Target, a zinc-binding protein: MDIQVAKVGVVSCSGEEIPEGTLCRLACRRVLDERPGETVTICLPLFIAGGEEERTFASNYPTITVDGCDKLCAAKATEMLSGKPSKSLSIPEILQKHGLTPPVKLRHFGPEEEAAVKAVAAEIARAVDEVLEEE

Starting binder, a 90-residue minibinder: QSKREARRIARELSAEMKEELRDNYGVEISEENLYKIVYAIAMGMTEIAARFLVEKLGSKDAVDYAIDAIRRKMGEDTARTLAQYARKYQ

The two are predicted to dock like this:
């Protein structure tokens, strides 16, 4: 289809060995599911395993990275292997901003974690809106 | 402001239309493609949107449903213009 619509890249870390990593992936999934016409993602390891087509991701899409910890895997890999992110979000910083504690469950979130997932997803969605408004 | 409103309309309406087209008209179309079509209509690009609507939906009944959905969300003038262009491609 020849209709062109702006899309924003949303790239999450893979850190499901800590609750903040699980939160990161679940919140990013929620935004992708709620905004399929405005957002797109890529597997983080595909920057290494793929070719030049995959490495142009951040050139083709203004990109938001979301990281569960201070290693900043999504932000660093995207910048090193593709292009500079438009925004880099941190789960610990978002939780602190909202007065939330990190979840205790590692991967199997239930109703107790919904407030955190909702808050982080709202922050990601706000970042998507900001990037779209700048185009 | 008009881009923000167009995106909001396209997001809401594309989700609704995908379910109705699948369930009641037997049409499988991605939410992303519906988003693009509705966004184009909301931005005033009605003729190109009508072309793709007819192409992707394939049946007059599905196209008529889509025009009615646009009428409810964006008003009679937009729907009338969409219908006029849709006839051109049918």
């Amino acid at each position: 289809m020849d209709i062109q619509v702006a899309k924003v890249g949303v790239v999450s870390c893979s850190g499901e060995e800590i609750p903040e990593g699980t939160l990161c992936r679940l919140a990013c999934r929620r935004v992708l599911d709620e905004r399929p016409g405005e957002t797109v993602t890529i597997c983080l390891p595909l920057f290494i395993a793929g070719g030049e087509e995959e490495r142009t991701f951040a050139s083709n899409y203004p990109t938001i990275t979301v990281d569960g910890c201070d290693k900043l895997c999504a932000a660093k890999a995207t910048e090193m292997l593709s292009g500079k992110p438009s925004k880099s979000l941190s789960i610990p910083e978002i939780l602190q901003k909202h007065g939330l504690t990190p979840p205790v469950k590692l991967r199997h979130f239930g109703p107790e974690e919904e407030a955190a997932v909702k808050a982080v997803a709202a922050e990601i969605a706000r970042a998507v809106d900001e990037v779209l408004e700048e185009e | 402001q008009s881009k923000r409103e167009a995106r909001r309309i396209a997001r809401e309406l594309s989700a609704e239309m995908k379910e109705e087209l699948r369930d009641n008209y037997g049409v499988e179309i991605s939410e992303e493609n519906l988003y693009k079509i509705v966004y184009a209509i909301a931005m005033g690009m009605t003729e190109i949107a009508a072309r793709f609507l007819v192409e992707k939906l394939g049946s007059k009944d599905a196209v008529d449903y889509a025009i009615d959905a646009i009428r409810r969300k964006m008003g009679e003038d937009t729907a009338r213009t969409l219908a006029q262009y849709a006839r051109k491609y049918q």

The site on the target takes in the N-terminal stretch from Met1 to Lys7, the helix end and loop from Asp33 to Glu38, and Asp129, Leu132 and Glu133 on a later helix. The binder faces it with helices 1, 2 and 3. All structures and binding effects here are computed rather than measured, and they may be mistaken.

Every mutation is in the binder. Each candidate is compared with the parent sequence, meaning the best design up to that point.

## Candidate 1

What do Asn33→Leu + Lys36→Glu in helix 2 + Phe52→Leu in helix 3 do?

Prediction: Affinity is lower, and the parent stays. All three original residues touch the target's Met1, and none of their replacements does. Glu36 retains only the target's Val5, and Leu52 only its Ile3. Thinner coverage of this largely hydrophobic stretch is a plausible cause.

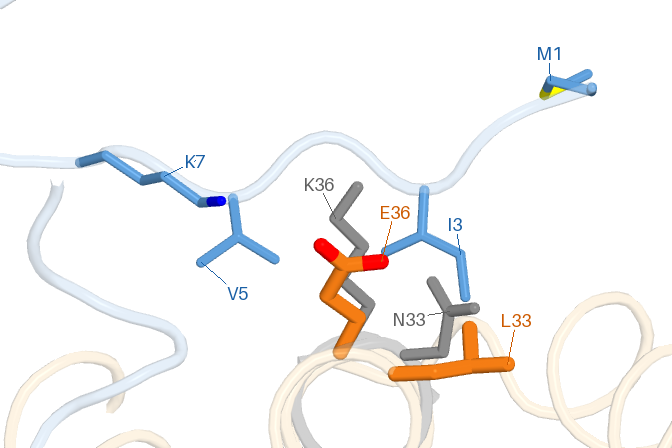
Lys36→Glu and Asn33→Leu near the target's Met1, Ile3, Val5 and Lys7, with old side chains gray, new ones orange and target residues blue. Here and below, any dashes link polar atoms that lie close in one sampled model; the text goes by what most predictions agree on, which may be fewer bonds.

## Candidate 2

How does the binder fare with Arg7→Ile in helix 1 + Glu32→Leu in helix 2?

Prediction: There is a large loss, with no reliable bound structure. In the parent, Arg7 rests against the target's Leu132, and Glu32 forms a salt bridge with its Lys7. Leucine cannot pair with a charge, and isoleucine has less reach than arginine, so either mutation could be responsible.

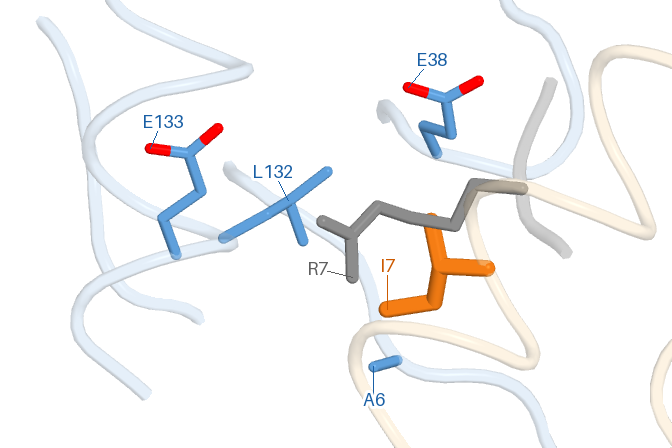
Arg7→Ile with the target's Ala6, Glu38, Leu132 and Glu133.

## Candidate 3

What follows from Glu31→Gln in helix 2?

Prediction: Affinity is higher, and this becomes the parent sequence. Both side chains lie against the target's Pro36, so the contacts alone do not explain the gain. Glutamine keeps the shape but drops the negative charge, which may suit a position near the target's acidic Glu34.

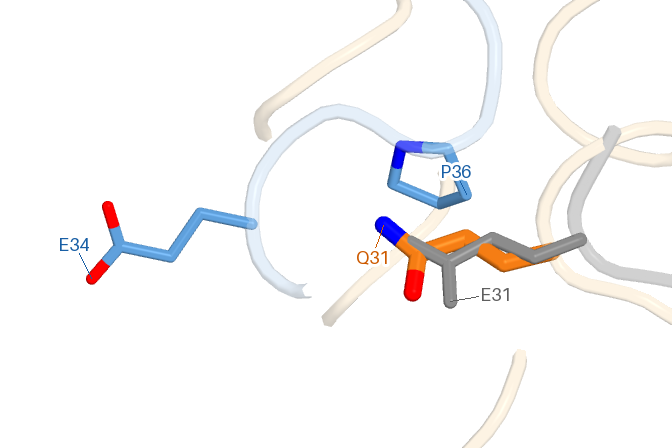
Glu31→Gln beside the target's Glu34 and Pro36.

## Candidate 4

What is the effect of Arg11→His in helix 1 + Tyr35→Arg + Lys36→His in helix 2?

Prediction: Affinity is much lower, and the binder cannot be placed with confidence. The parent's Arg11 forms salt bridges with the target's Glu38 and Asp129, despite lying close to its positive Arg35. The binder's Tyr35 covers target residues Val5, Gly37 and Glu38, hydrogen bonding to the last, while its Lys36 spans Met1, Ile3 and Val5. Histidine is shorter than either basic residue and mostly neutral, and arginine lacks tyrosine's ring, so several interactions are probably disrupted together.

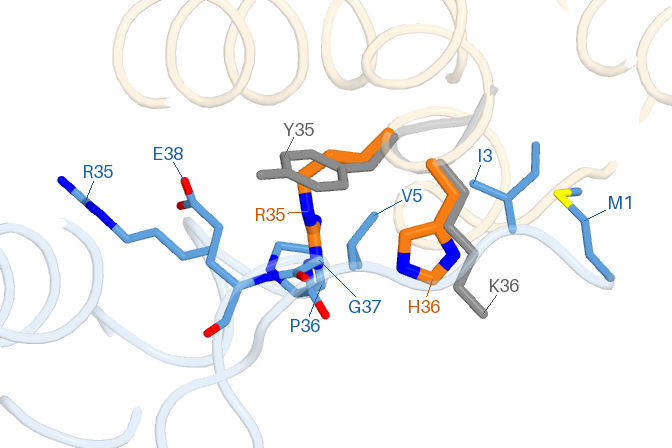
Lys36→His and Tyr35→Arg overlaid on the parent's pose, near the target's Met1, Ile3, Val5 and Arg35 to Glu38.

## Candidate 5

What happens with Gln1→Pro at the binder's N-terminus?

Prediction: Affinity is essentially unchanged, and the parent is kept. Neither residue makes lasting contact with the target, and a rigid proline at the start of a chain has little structure to disturb.

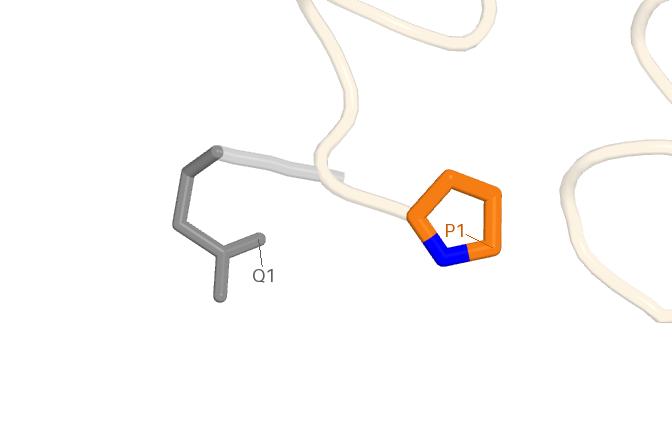
Gln1→Pro with the old binder overlaid on the new pose and no target residue near enough to show.

## Candidate 6

How does Arg51→Gln in helix 3 affect binding?

Prediction: The result is a loss, so it is not adopted. Arg51 has no stable target contact, whereas Gln51 meets the target's Met1. Meanwhile the binder's Asn33, Lys36 and Ile37 let go of Met1, and Lys36 gains a salt bridge with the target's Asp2. The target's N-terminus seems to settle differently, but these exchanges do not establish why the design fares worse.

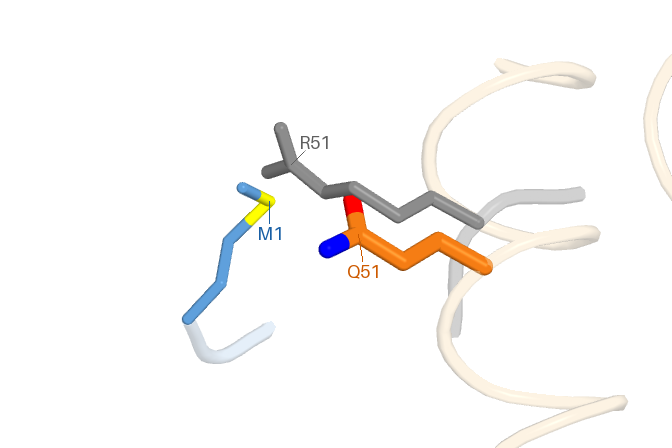
Arg51→Gln next to the target's Met1.

## Candidate 7

What comes of Arg4→His in helix 1 + Glu32→Lys + Ala40→Phe in helix 2?

Prediction: Affinity falls sharply, and no dependable complex emerges. In the parent, Arg4 touches the target's Glu133, Glu32 pairs with its Lys7, and Ala40 sits against its Ile3. Lys32 would put like charges together, and phenylalanine may be too bulky for alanine's space. Their effects cannot be separated from that of His4.

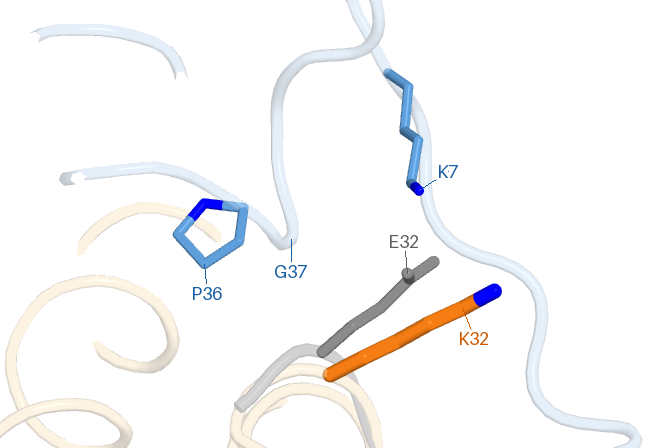
Glu32→Lys overlaid on the parent's pose, with the target's Lys7, Pro36 and Gly37.

## Candidate 8

Where does Glu28→Val in the loop before helix 2 + Arg51→Gln leave the design?

Prediction: Affinity is lower, and the parent stands. Position 28 stays off the target, and Gln51 only grazes its Met1. The binder's Lys36 again pairs with the target's Asp2 and Ile48 reaches Met1, but Asn33 and Lys36 leave Met1, and Arg4 leaves the target's Glu133. The result resembles Arg51→Gln alone, with no sign that Val28 compensates.

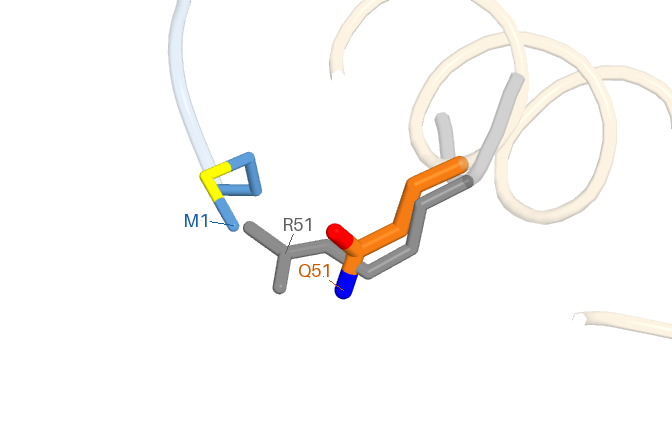
Arg51→Gln and the target's Met1.

## Candidate 9

What do Asn33→Leu + Ala40→Leu, both in helix 2, bring?

Prediction: They bring a large loss. Leu33 still touches the target's Met1 and Leu40 its Ile3, but the binder's Tyr35 loses the target's Val5, and Lys36 loses Met1. Extra bulk at position 40 may push the helix out of its close fit, which would agree with the Ala40→Phe candidate. Leu33 also appears in an earlier loss, however, so it may share the blame.

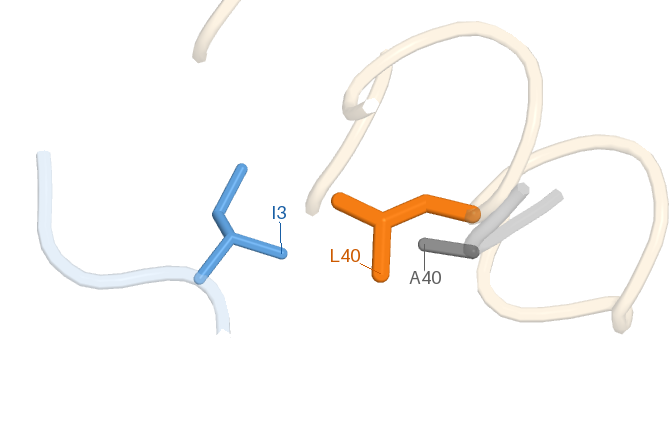
Ala40→Leu beside the target's Ile3.

## Candidate 10

How does helix 2 respond to Tyr35→Met + Lys36→Gly + Tyr39→Trp?

Prediction: Affinity is far lower, with no trustworthy binding pose. All three parent residues pack around the target's Val5. Methionine cannot supply tyrosine's hydrogen bond to the target's Glu38, glycine removes a side chain and tends to destabilize helices, and tryptophan needs more room. Any of these could contribute.

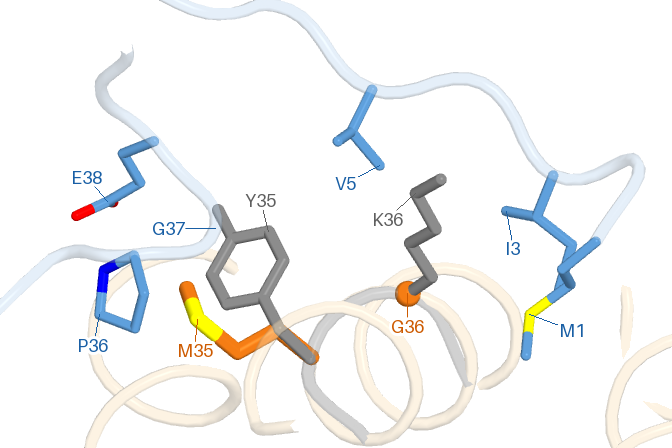
Tyr35→Met and Lys36→Gly overlaid on the parent's pose, with the target's Met1, Ile3, Val5 and Pro36 to Glu38.

## Candidate 11

What results from Ile48→Leu + Lys56→Phe in helix 3?

Prediction: There is no clear change, so the parent remains. Leu48 sits more fully against the target's Ile3, which Ile48 only brushes, and Phe56 touches the target's Met1 as Lys56 does. Making this edge of the interface more hydrophobic appears to add little.

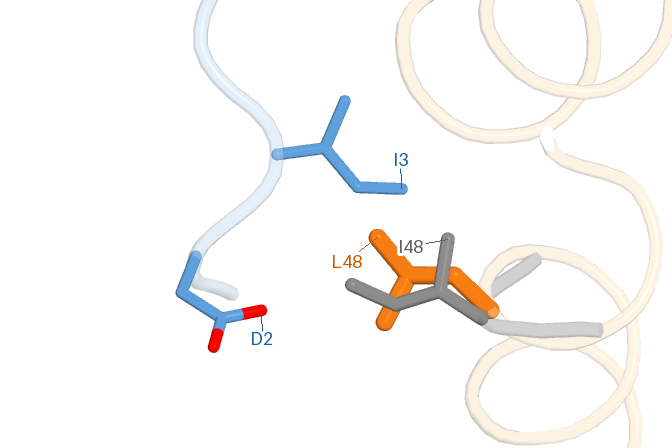
Ile48→Leu near the target's Asp2 and Ile3.

## Candidate 12

What is the outcome of Glu32→His + Tyr35→Ala in helix 2?

Prediction: Affinity drops steeply, and the binder's placement becomes uncertain. Histidine lacks the negative charge that pairs with the target's Lys7. Alanine has neither the ring that covers the target's Val5 and Gly37 nor the hydroxyl for its Glu38. Two neighboring anchors are probably lost at once.

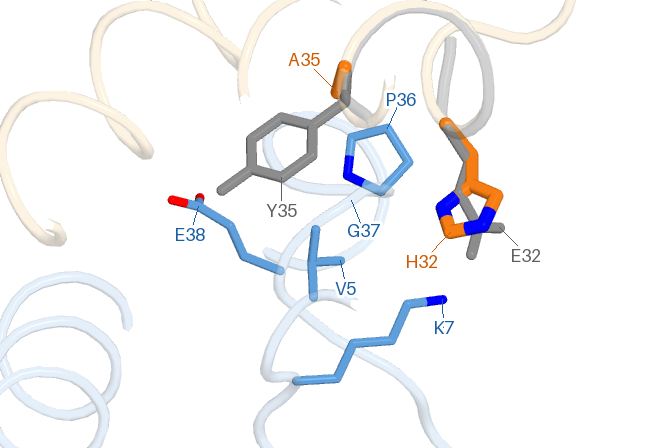
Glu32→His and Tyr35→Ala overlaid on the parent's pose, with the target's Val5, Lys7 and Pro36 to Glu38.

## Candidate 13

What about Glu19→Ala in helix 1 + Thr81→Ile in helix 5?

Prediction: Affinity stays about level, and the mutations are not kept. Neither position engages the target before or after, which is consistent with the neutral result.

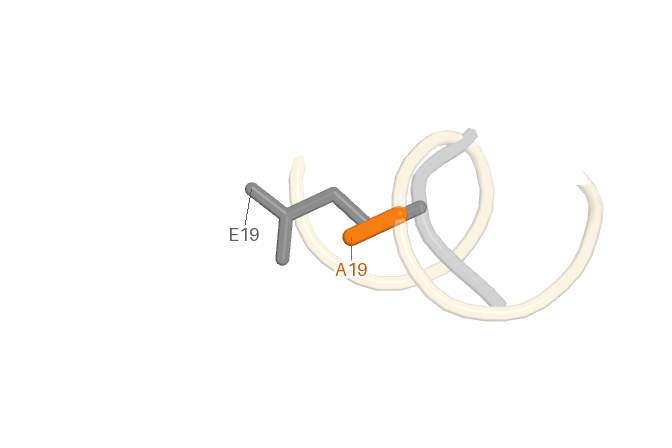
Glu19→Ala, with no target residue close enough to show.

## Candidate 14

What do Arg4→Lys in helix 1 + Tyr65→Lys in helix 4 + Thr78→Ile in helix 5 do?

Prediction: This is a gain, and all three enter the parent sequence. Lys4 forms a salt bridge with the target's Glu133, which Arg4 merely touches in the parent. Positions 65 and 78 remain off the target. Elsewhere, the binder's Lys36 pairs with the target's Asp2, Ile48 packs against Ile3, and Arg51 reaches Met1.

The binder's Asn33, Lys36 and Ile37 release the target's Met1, as in candidate 6, so that shift is not necessarily harmful. The Lys4 salt bridge may help, but no mutation here is tested alone.

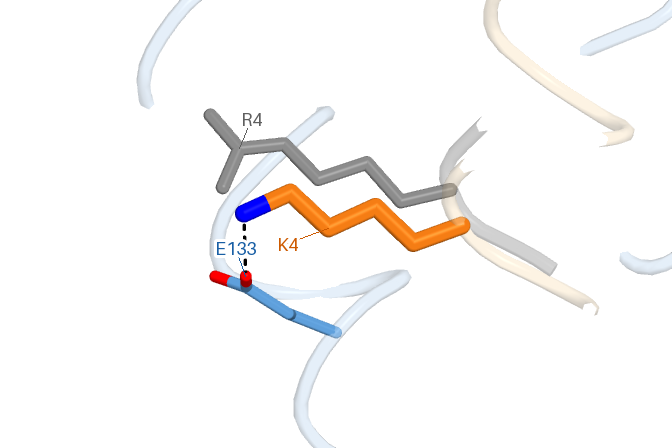
Arg4→Lys beside the target's Glu133.

## Candidate 15

How do Ile48→Glu + Arg51→Gln in helix 3 compare with the parent?

Prediction: Affinity is higher, and both are carried forward. Glu48 keeps Ile48's contact with the target's Met1 but gives up its Ile3, while Gln51 touches Met1 as Arg51 does. These contacts do not account for the gain. A more negative surface might suit the target's positively charged amino terminus. Since Arg51→Gln gives predicted losses in the earlier parent, its effect seems to depend on Glu48 or on the mutations adopted since.

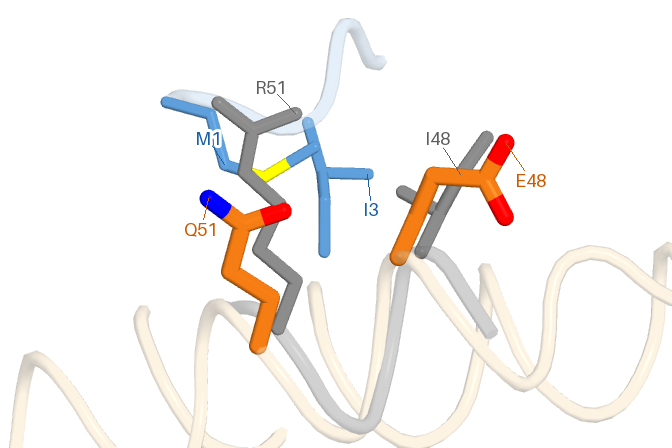
Ile48→Glu and Arg51→Gln with the target's Met1 and Ile3.

## Candidate 16

What follows from Lys4→Leu + Arg11→Ala in helix 1 + Glu32→Arg in helix 2?

Prediction: The loss is large, leaving no credible bound arrangement. The mutations remove the charges that pair Lys4 with the target's Glu133, Arg11 with its Glu38 and Asp129, and Glu32 with its Lys7. Arg32 would also be expected to repel that lysine. Losing charge complementarity across the site is the likely cause.

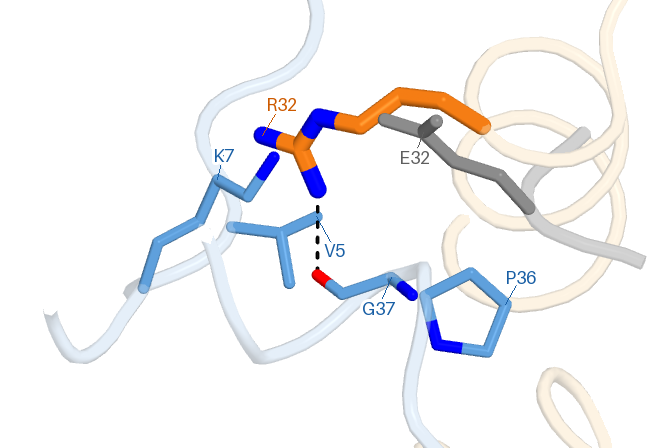
Glu32→Arg near the target's Val5, Lys7, Pro36 and Gly37.

## The best design

Candidate 15 is the best overall, with a confidently modelled interface and much higher predicted affinity than the starting binder. It carries Arg4→Lys + Glu31→Gln + Ile48→Glu + Arg51→Gln + Tyr65→Lys + Thr78→Ile.

Its sequence: QSKKEARRIARELSAEMKEELRDNYGVEISQENLYKIVYAIAMGMTEEAAQFLVEKLGSKDAVDKAIDAIRRKMGEDIARTLAQYARKYQ

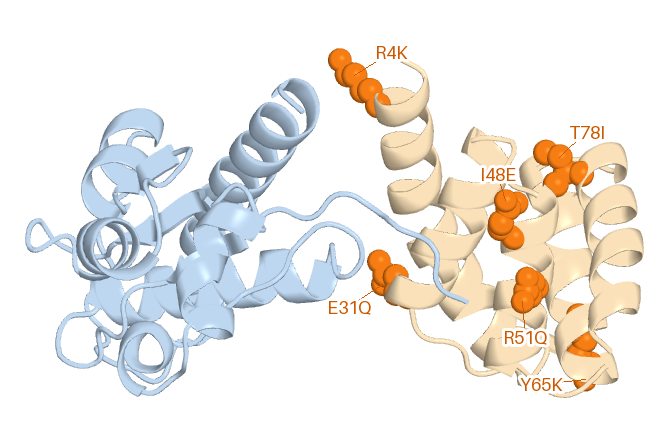
The whole final complex, with the target pale blue, the binder pale orange and side chains that differ from the start as orange spheres.

## What this target wants

The predictions favor complementary charges around a closely packed center. On helix 2, that means an acidic residue at position 32 for the target's Lys7, and tyrosine at 35 to cover its Val5 and hydrogen bond to its Glu38. Every candidate replacing either shows a large predicted loss, though always alongside other mutations. The binder's Lys36, Tyr39, small Ala40 and aromatic Phe52 complete the packing along the target's Met1 to Val5, with Lys36 also pairing with Asp2.

On helix 1, the models favor long basic side chains: Lys4 for the target's Glu133, Arg7 against its Leu132, and Arg11 for its Glu38 and Asp129. Neutral glutamine is preferred to glutamate at binder position 31, and in the final model it hydrogen bonds to the backbone of the target's Glu34. On helix 3, Glu48 and Gln51 are favored together beside the target's Met1, whose backbone hydrogen bonds to the binder's Glu55.

The predictions argue against removing or reversing the paired charges, replacing Tyr35, enlarging Ala40, or assuming that more hydrophobic contact improves binding.